Engineer: The target is an EthD domain-containing protein from Actinomycetes: MHDLYVLYNQPQDRESFDRHYTSKHIPLVRQLPLLQDFTWGKVAADAPDAHYLVARLTYASKADADNSLASVAGRASVQDLENFAQAGATVLNVPRERQE

The starting binder is a nanobody: QVQLVESGGALVQPGGSLRLSCAASGFTFSGFSMRWYRQAPGKEREWVAAIRAGTGITTYEDSVKGRFTISRDDARNTVYLQMNSLKPEDTAVYYCAAIGFLGDPSGGRATFREHWGQGTQVTVSS

Predicted complex (target, then binder):
């Protein structure tokens, strides 16, 4: 299993971010090939430098994640970030470990 | 280190023209969408024009359409703003911005954000 984590910084306009994320970005992400699972949530934080929202995209392998990002749908999802994630986002590639 | 350096700001008469330049370094320029913003005294910074990475699609704020042209030269790591038919209301500090990934999203870590230059002053006055 291989996860892509997307950690979004606090947006300047939270309402605009939420509206675009829900109505535009999530539908683009759901078109990604090879995607096994997609979950997200707002960070429950009171620190001024906390992330705003964290998304997790799950793939069977790193190769699948790479192929997904390189697809037409993958490029469209990445390009859409400039429409709502101007305050910043970090993408982490995480080979998943499990207990036992 | 990301750097954006604007130049070409000057004092011009109404109806005049200026070409602003923004020299970029510290990132893969061709992968970044480039934008111009402006901030007039006592006002919030506002978007003016954008040119998308890859496709080169341009967009403009309504008040500058037909007067301003954004362009990019990926070989010289430079974005331009050609400003024609300048009006007193175009007086502002003009900022270059770049938006995209530092690092490859398929690598271990990549950071997406908008980066800003220091600005160049444009004054349109008789």
């Amino acid at each position: 299993m291989h996860d892509l984590y997307v950690l979004y910084n606090q947006p300047q306009d939270r309402e605009s971010f939420d509206r675009h994320y829900t109505s535009k970005h999530i539908p683009l992400v759901r078109q990604l090939p090879l995607l096994q699972d997609f979950t997200w949530g707002k960070v429950a934080a009171d620190a001024p430098d906390a992330h705003y929202l964290v998304a997790r995209l799950t793939y069977a392998s790193k190769a699948d994640a790479d192929n997904s990002l390189a697809s037409v749908a993958g490029r469209a999802s990445v390009q859409d970030l400039e429409n709502f994630a101007q305050a910043g986002a970090t993408v982490l590639n995480v080979p998943r470990e499990r207990q036992e | 280190q990301v750097q954006l350096v604007e130049s070409g700001g000057a004092l011009v008469q109404p109806g005049g023209s200026l070409r602003l330049s923004c020299a970029a370094s510290g990132f893969t320029f061709s992968g970044f969408s480039m934008r111009w913003y402006r901030q007039a005294p006592g006002k919030e910074r506002e978007w003016v024009a954008a040119i998308r990475a890859g496709t080169g699609i341009t967009t403009y704020e309504d008040s500058v359409k037909g007067r301003f042209t954004i362009s990019r030269d990926d070989a010289r790591n430079t974005v331009y703003l050609q400003m024609n038919s300048l009006k007193p209301e175009d007086t502002a500090v003009y900022y270059c911005a770049a938006i995209g990934f530092l690092g490859d999203p398929s690598g271990g870590r990549a950071t997406f954000r908008e980066h800003w230059g220091q600005g160049t002053q444009v004054t349109v006055s008789s």

Where does it sit?

Analyst: The structures and binding effects here all come from computation, not measurement. Numbering runs sequentially along each chain, not by an antibody scheme. The binder's CDR3 lies along a target strand, with G108, A110 and F112 pairing backbone to backbone with target N93, V91 and A89. Binder F101 and F112 cover a hydrophobic patch around target L81. Beside it, target E82 takes a hydrogen bond from binder S33 and salt bridges from R35 and R52.

Engineer: The first round puts R52Y and A53E into the binder's CDR2. What happens?

Analyst: It ranks far lower than the start, with no reliable pose. R52 lay against target Q79 and paired with E82, while A53 only grazed Q79. Removing a positive charge and adding a negative one near E82 may be the cause, though neither substitution is isolated.

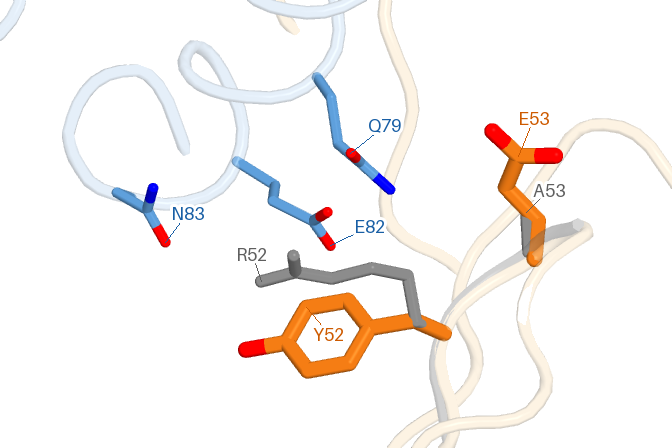
R52Y and A53E on the earlier pose near target Q79, E82 and N83, with old side chains gray, new ones orange and target residues blue. Here and below, any dashes link polar atoms that lie close in one sampled model; the text counts only contacts that most of the models share.

Engineer: And G107T, in CDR3?

Analyst: That comes out behind in the prediction. The glycine's backbone bonded to target N93, whereas threonine makes no lasting contact, and binder E114 also loses its bond to target Q86. The loop may need glycine's flexibility here.

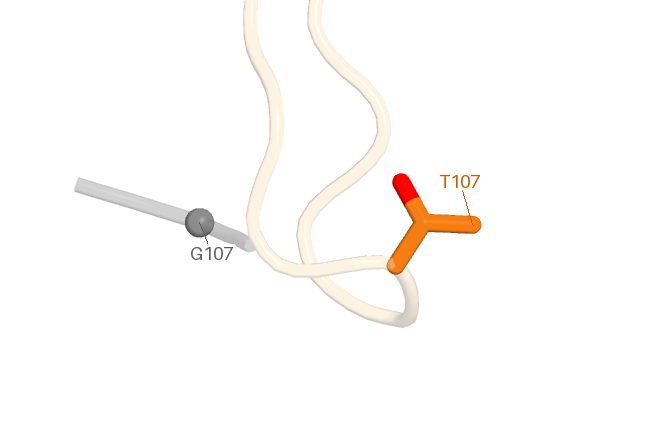
G107T, with the old binder laid onto the new pose and no target residue near enough to draw.

Engineer: What about F101E, S106G, R109N and R113G together?

Analyst: They are predicted to impair binding severely, leaving the placement uncertain. F101 covered target V78, L81 and V91, S106 bonded to K62, R109 rested on T90 and L92, and R113 was peripheral. A charge in the hydrophobic patch is a likely culprit, but the effects can't be separated.

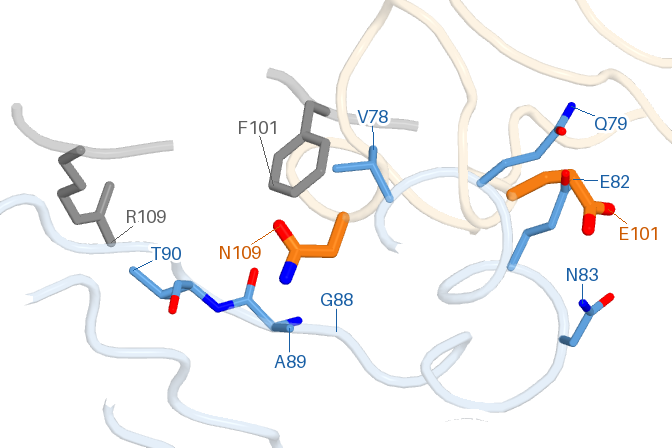
F101E and R109N on the earlier pose, with target residues including V78, E82 and T90.

Engineer: How do G107Y and F112L fare?

Analyst: Far behind in the prediction, without a dependable pose. G107 bonded to target N93, and the F112 ring sat among target L81, E82, A85 and A89. Leucine may fill that space poorly, and tyrosine may strain the loop.

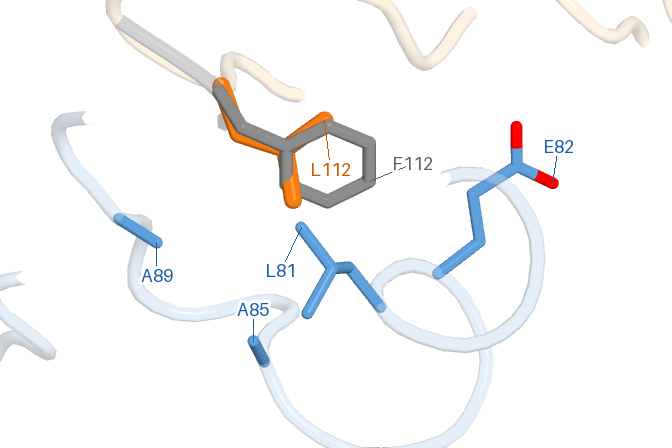
F112L beside target L81, E82, A85 and A89.

Engineer: Next come R35N in CDR1 and S106D, G107E and T111S in CDR3.

Analyst: This round ranks far lower, and its contacts can't be trusted. Originally R35 held target E82, S106 and G107 bonded to K62 and N93, and T111 brushed the strand. Losing either the arginine's charge or the glycine's flexibility could contribute.

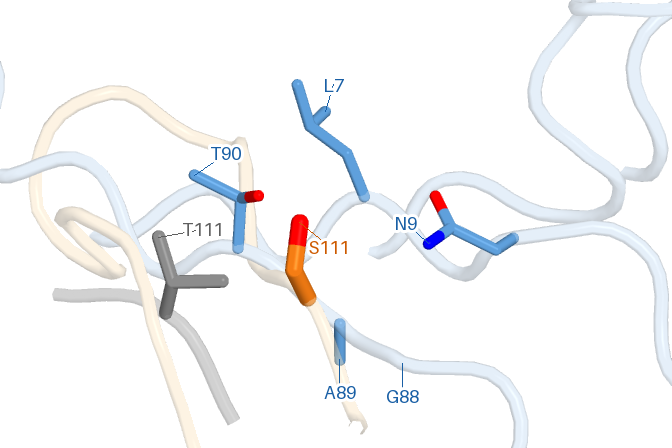
T111S on the earlier pose, near target G88, A89 and T90.

Engineer: What does E114M do, late in CDR3?

Analyst: It is predicted to improve binding and becomes the running best. The glutamate made a backbone hydrogen bond with target Q86; methionine lies against that residue instead. A flexible, uncharged side chain may suit this edge of the site better.

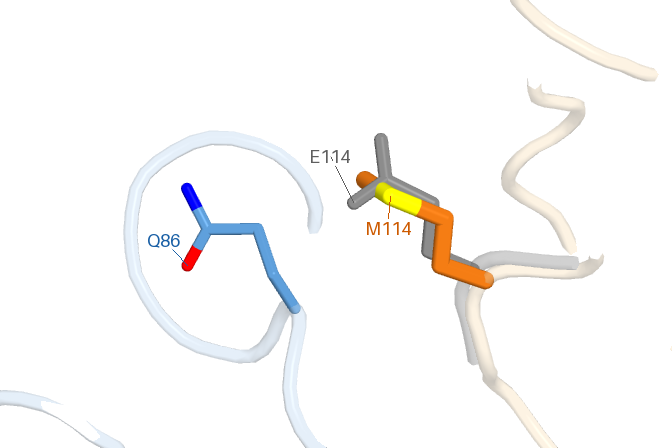
E114M beside target Q86.

Engineer: With M114 carried forward, what about R109L and F112Y?

Analyst: The pair is expected to reduce affinity. Leucine hardly reaches target T90 and L92, where arginine's long chain rested. Tyrosine adds a hydrogen bond to the backbone of target E82 but loses A85, while binder S106 gains contact with target D66. The lost packing may outweigh those gains.

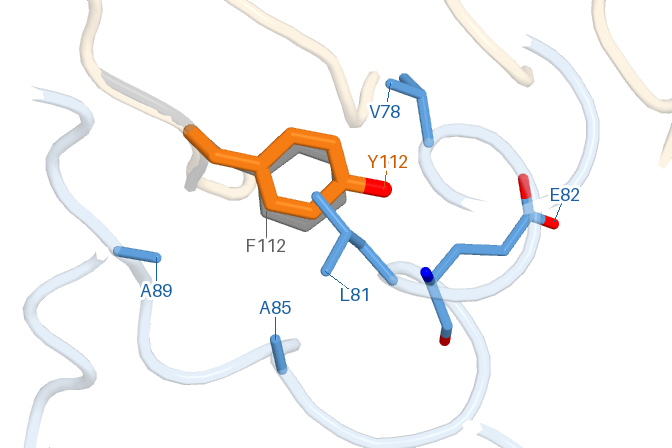
F112Y among target V78, L81, E82, A85 and A89.

Engineer: And S106G alone?

Analyst: It is predicted to be harmless, with no gain, so serine stays. The bond to target K62 comes from the backbone and survives, suggesting that the serine side chain contributes little.

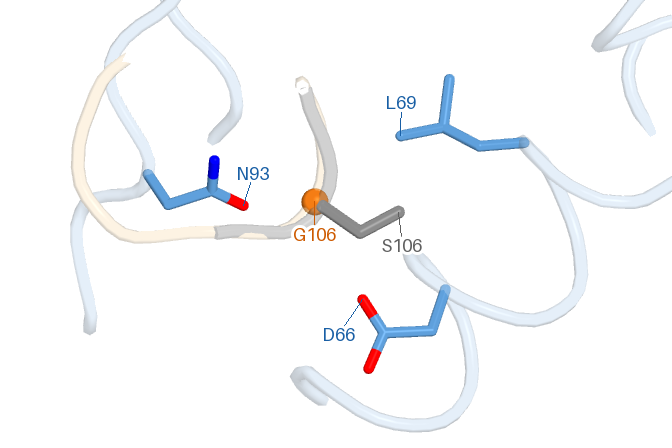
S106G near target D66, L69 and N93.

Engineer: What of S33G, A53P, S106E and R109L, across all three loops?

Analyst: They come out far behind in the prediction. Glycine gives up the hydrogen bond to target E82, proline only skims Q79 and E82, and leucine again loosens contact with T90 and L92. Binder E106 keeps its bond to target K62 but presses against L69 and the like-charged D66. Repulsion and lost contacts probably add up.

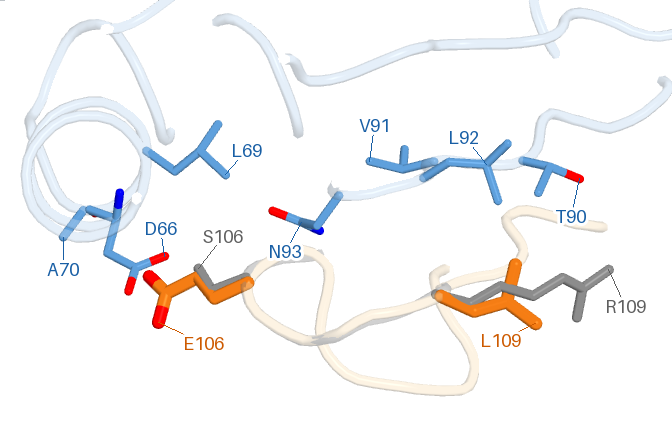
S106E and R109L, with target residues including D66, L69, T90 and L92.

Engineer: How does S106F compare with the running best?

Analyst: It ranks lower. The bond to target K62 remains, the ring meets D66 and L69, and binder T111 settles against target T90. These contacts don't explain the drop, but they show that touching more of the target need not help.

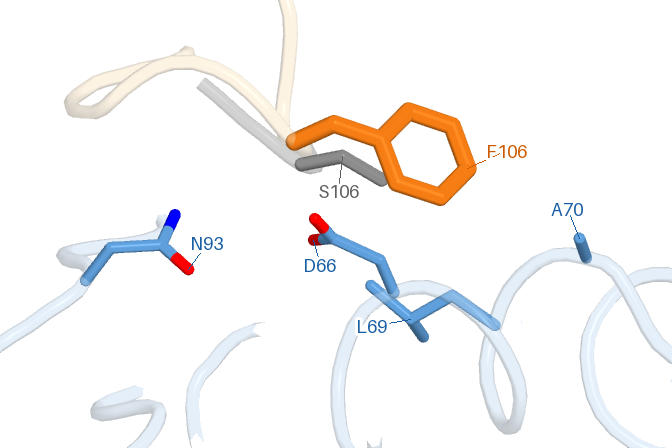
S106F near target D66, L69, A70 and N93.

Engineer: And R35Q, in CDR1?

Analyst: That is predicted to be very harmful. Arginine bonded to the backbone of target E82, and glutamine finds no stable contact. Being shorter and neutral, it probably lacks both the reach and the attraction to this acidic spot.

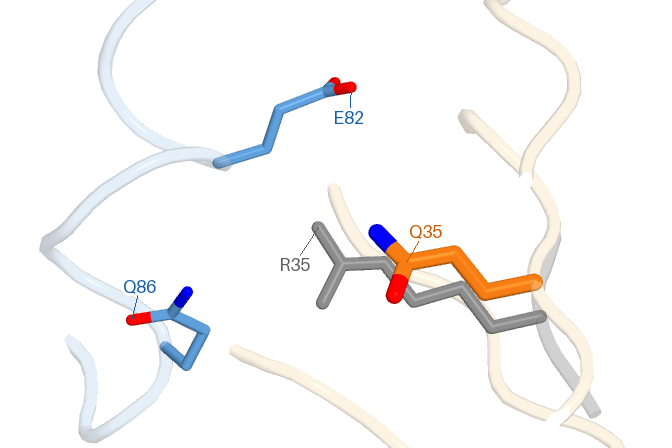
R35Q with target E82 and Q86.

Engineer: What happens with A53L and G108E?

Analyst: They are predicted to impair binding. Position 53 loses only a faint contact with target Q79, but position 108 loses its backbone pairing with target N93. The latter seems more important, since glycine can adopt backbone angles that glutamate resists, though this round doesn't isolate it.

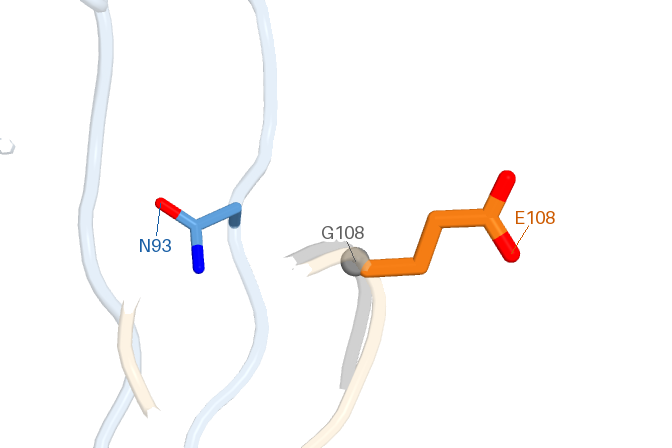
G108E beside target N93.

Engineer: What about A110Y, in CDR3?

Analyst: It ranks about level and isn't kept. Tyrosine preserves the backbone pairing with target V91 and leans on that residue, while binder T111 gains contact with T90. However, binder S106 loses its bond to target K62, and F112 its packing against A89. Gains and losses may cancel.

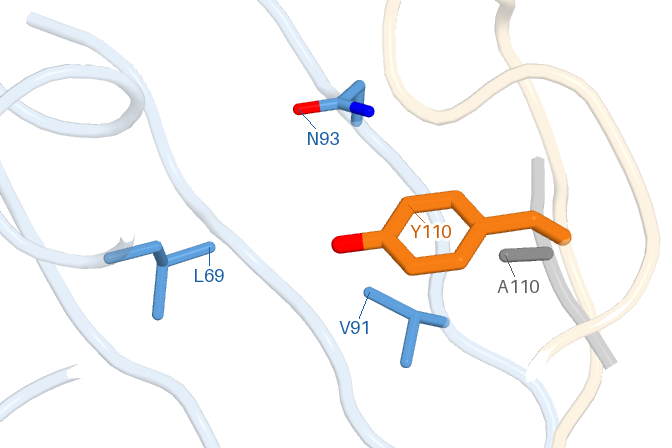
A110Y near target L69, V91 and N93.

Engineer: And P105I with T111V, in the same loop?

Analyst: These are expected to enhance affinity, and both join the running best. Isoleucine keeps the backbone bond to target N93 and reaches the nonpolar L69 and V78. Valine, like threonine, only brushes target A89 and T90. The wider hydrophobic contact points to I105, but neither substitution appears alone.

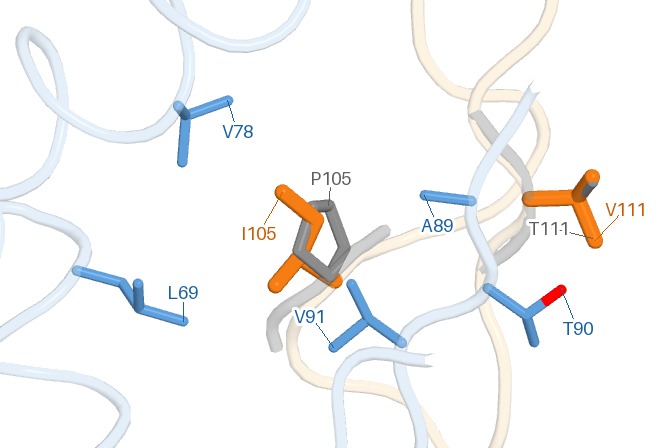
P105I and T111V with target L69, V78, A89, T90 and V91.

Engineer: On that design, what does A53S do?

Analyst: It leaves predicted binding essentially unchanged, so alanine stays. In the running best, A53 makes a backbone hydrogen bond to target Q79, which serine merely grazes. That bond appears to matter little.

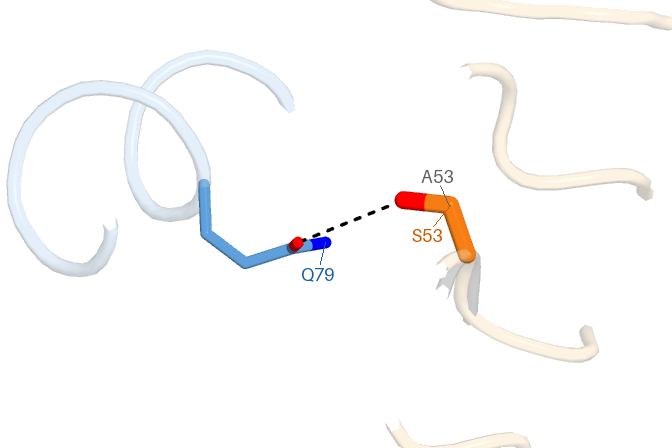
A53S beside target Q79.

Engineer: How about A110W?

Analyst: It ranks far lower. Tryptophan keeps the backbone pairing with target V91 and lies against L69 and V91, but binder I105 loses target V78. Since tyrosine was tolerated before I105 arrived, the trouble may be the larger ring, competition with isoleucine for space, or both.

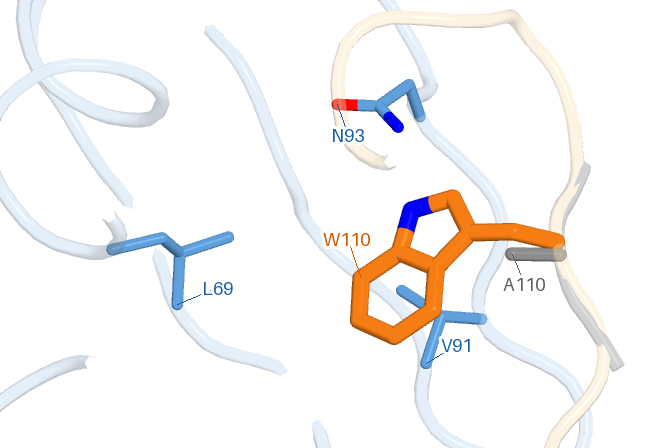
A110W near target L69, V91 and N93.

Engineer: What do G31R, R52H, I99L and G103D do together?

Analyst: They come out ahead in the prediction and are all carried forward. In CDR2, R52 was by now bonding to target N83; histidine instead rests against E82 and hydrogen-bonds to it. Binder S33 also fits closer to E82, although R35 loses its bond to that backbone. L99 keeps isoleucine's contacts with target E82 and Q86, while R31 in CDR1 and D103 in CDR3, like the glycines before them, make no consistent contact. A snugger fit around E82 is plausible, but no single substitution can take the credit.

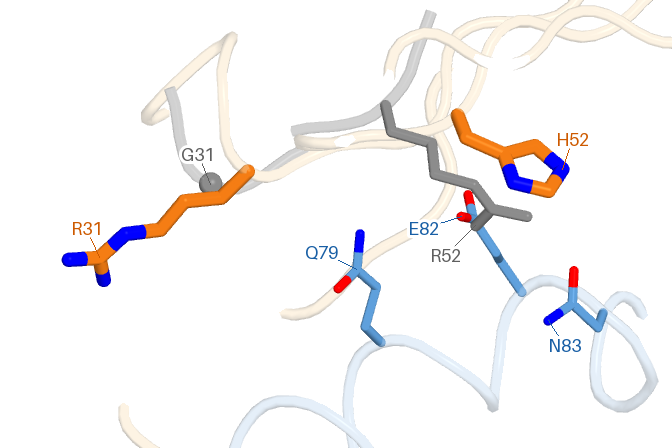
R52H and G31R, with target Q79, E82 and N83.

Engineer: Next are S33H, L99T, I105L and A110M.

Analyst: That set is expected to reduce affinity sharply, and no convincing pose emerges. S33 and L99 flanked target E82, I105 covered target L69, V78 and V91, and A110 paired with V91. Histidine may crowd E82, and the others may disturb the nonpolar fit.

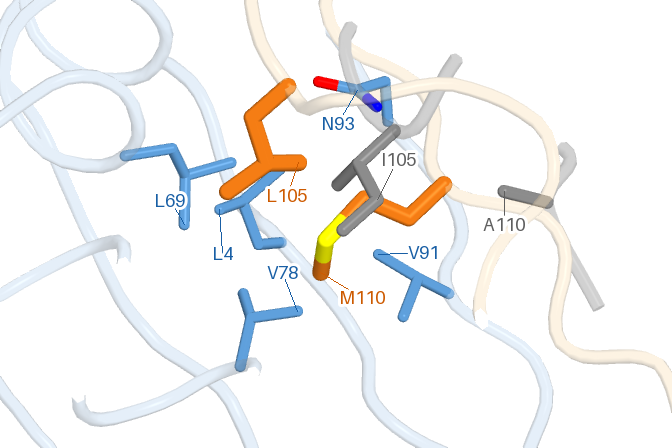
I105L and A110M on the earlier pose, near target L69, V78, V91 and N93.

Engineer: And S33D, S106L, A110L and F112Y?

Analyst: They rank far lower, with no clear placement. Aspartate puts a negative charge where serine bonded to target E82, so repulsion is likely. The others enlarge residues whose backbones bonded to target K62, V91 and A89, and their share is unknown.

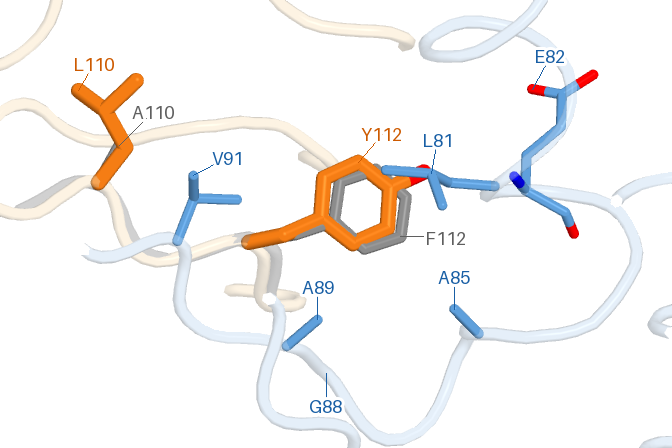
F112Y and A110L, with target residues including L81, E82, A89 and V91.

Engineer: Which design is best overall?

Analyst: The one carrying G31R, R52H, I99L, G103D, P105I, T111V and E114M. It ranks far higher than the start, with a confidently predicted interface. Its sequence is: QVQLVESGGALVQPGGSLRLSCAASGFTFSRFSMRWYRQAPGKEREWVAAIHAGTGITTYEDSVKGRFTISRDDARNTVYLQMNSLKPEDTAVYYCAALGFLDDISGGRAVFRMHWGQGTQVTVSS

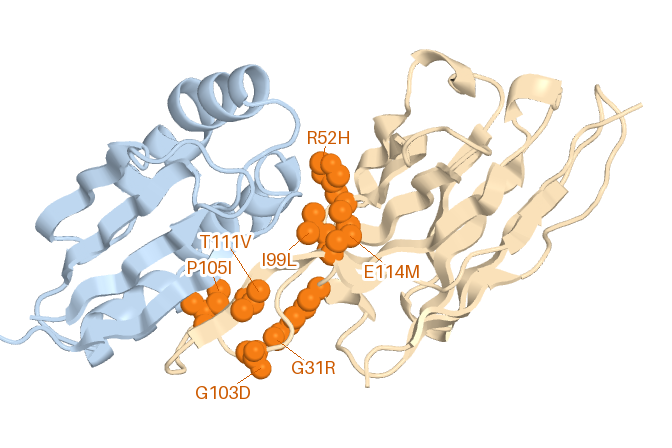
The final complex, with the target pale blue, the binder pale orange and side chains that differ from the start as orange spheres.

Engineer: So what does this target want from a binder?

Analyst: The predictions favor a CDR3 whose backbone pairs with target A89, V91 and N93, with glycines at binder positions 107 and 108 and a long side chain such as R109 across target T90 and L92. They favor hydrophobic F101, I105 and F112 over the target's L69, V78, L81 and V91. Around target E82, they favor hydrogen-bonding S33 and H52 with nonpolar L99 alongside. Arginine is preferred to glutamine at binder position 35, and methionine to glutamate at 114, though neither holds a steady contact in the final model.

They disfavor acidic residues facing target E82, D66 or the hydrophobic patch, although that evidence comes from combined substitutions. Binder position 106 is best kept small, and alanine suffices at 110, where tryptophan alongside I105 is predicted to be very harmful.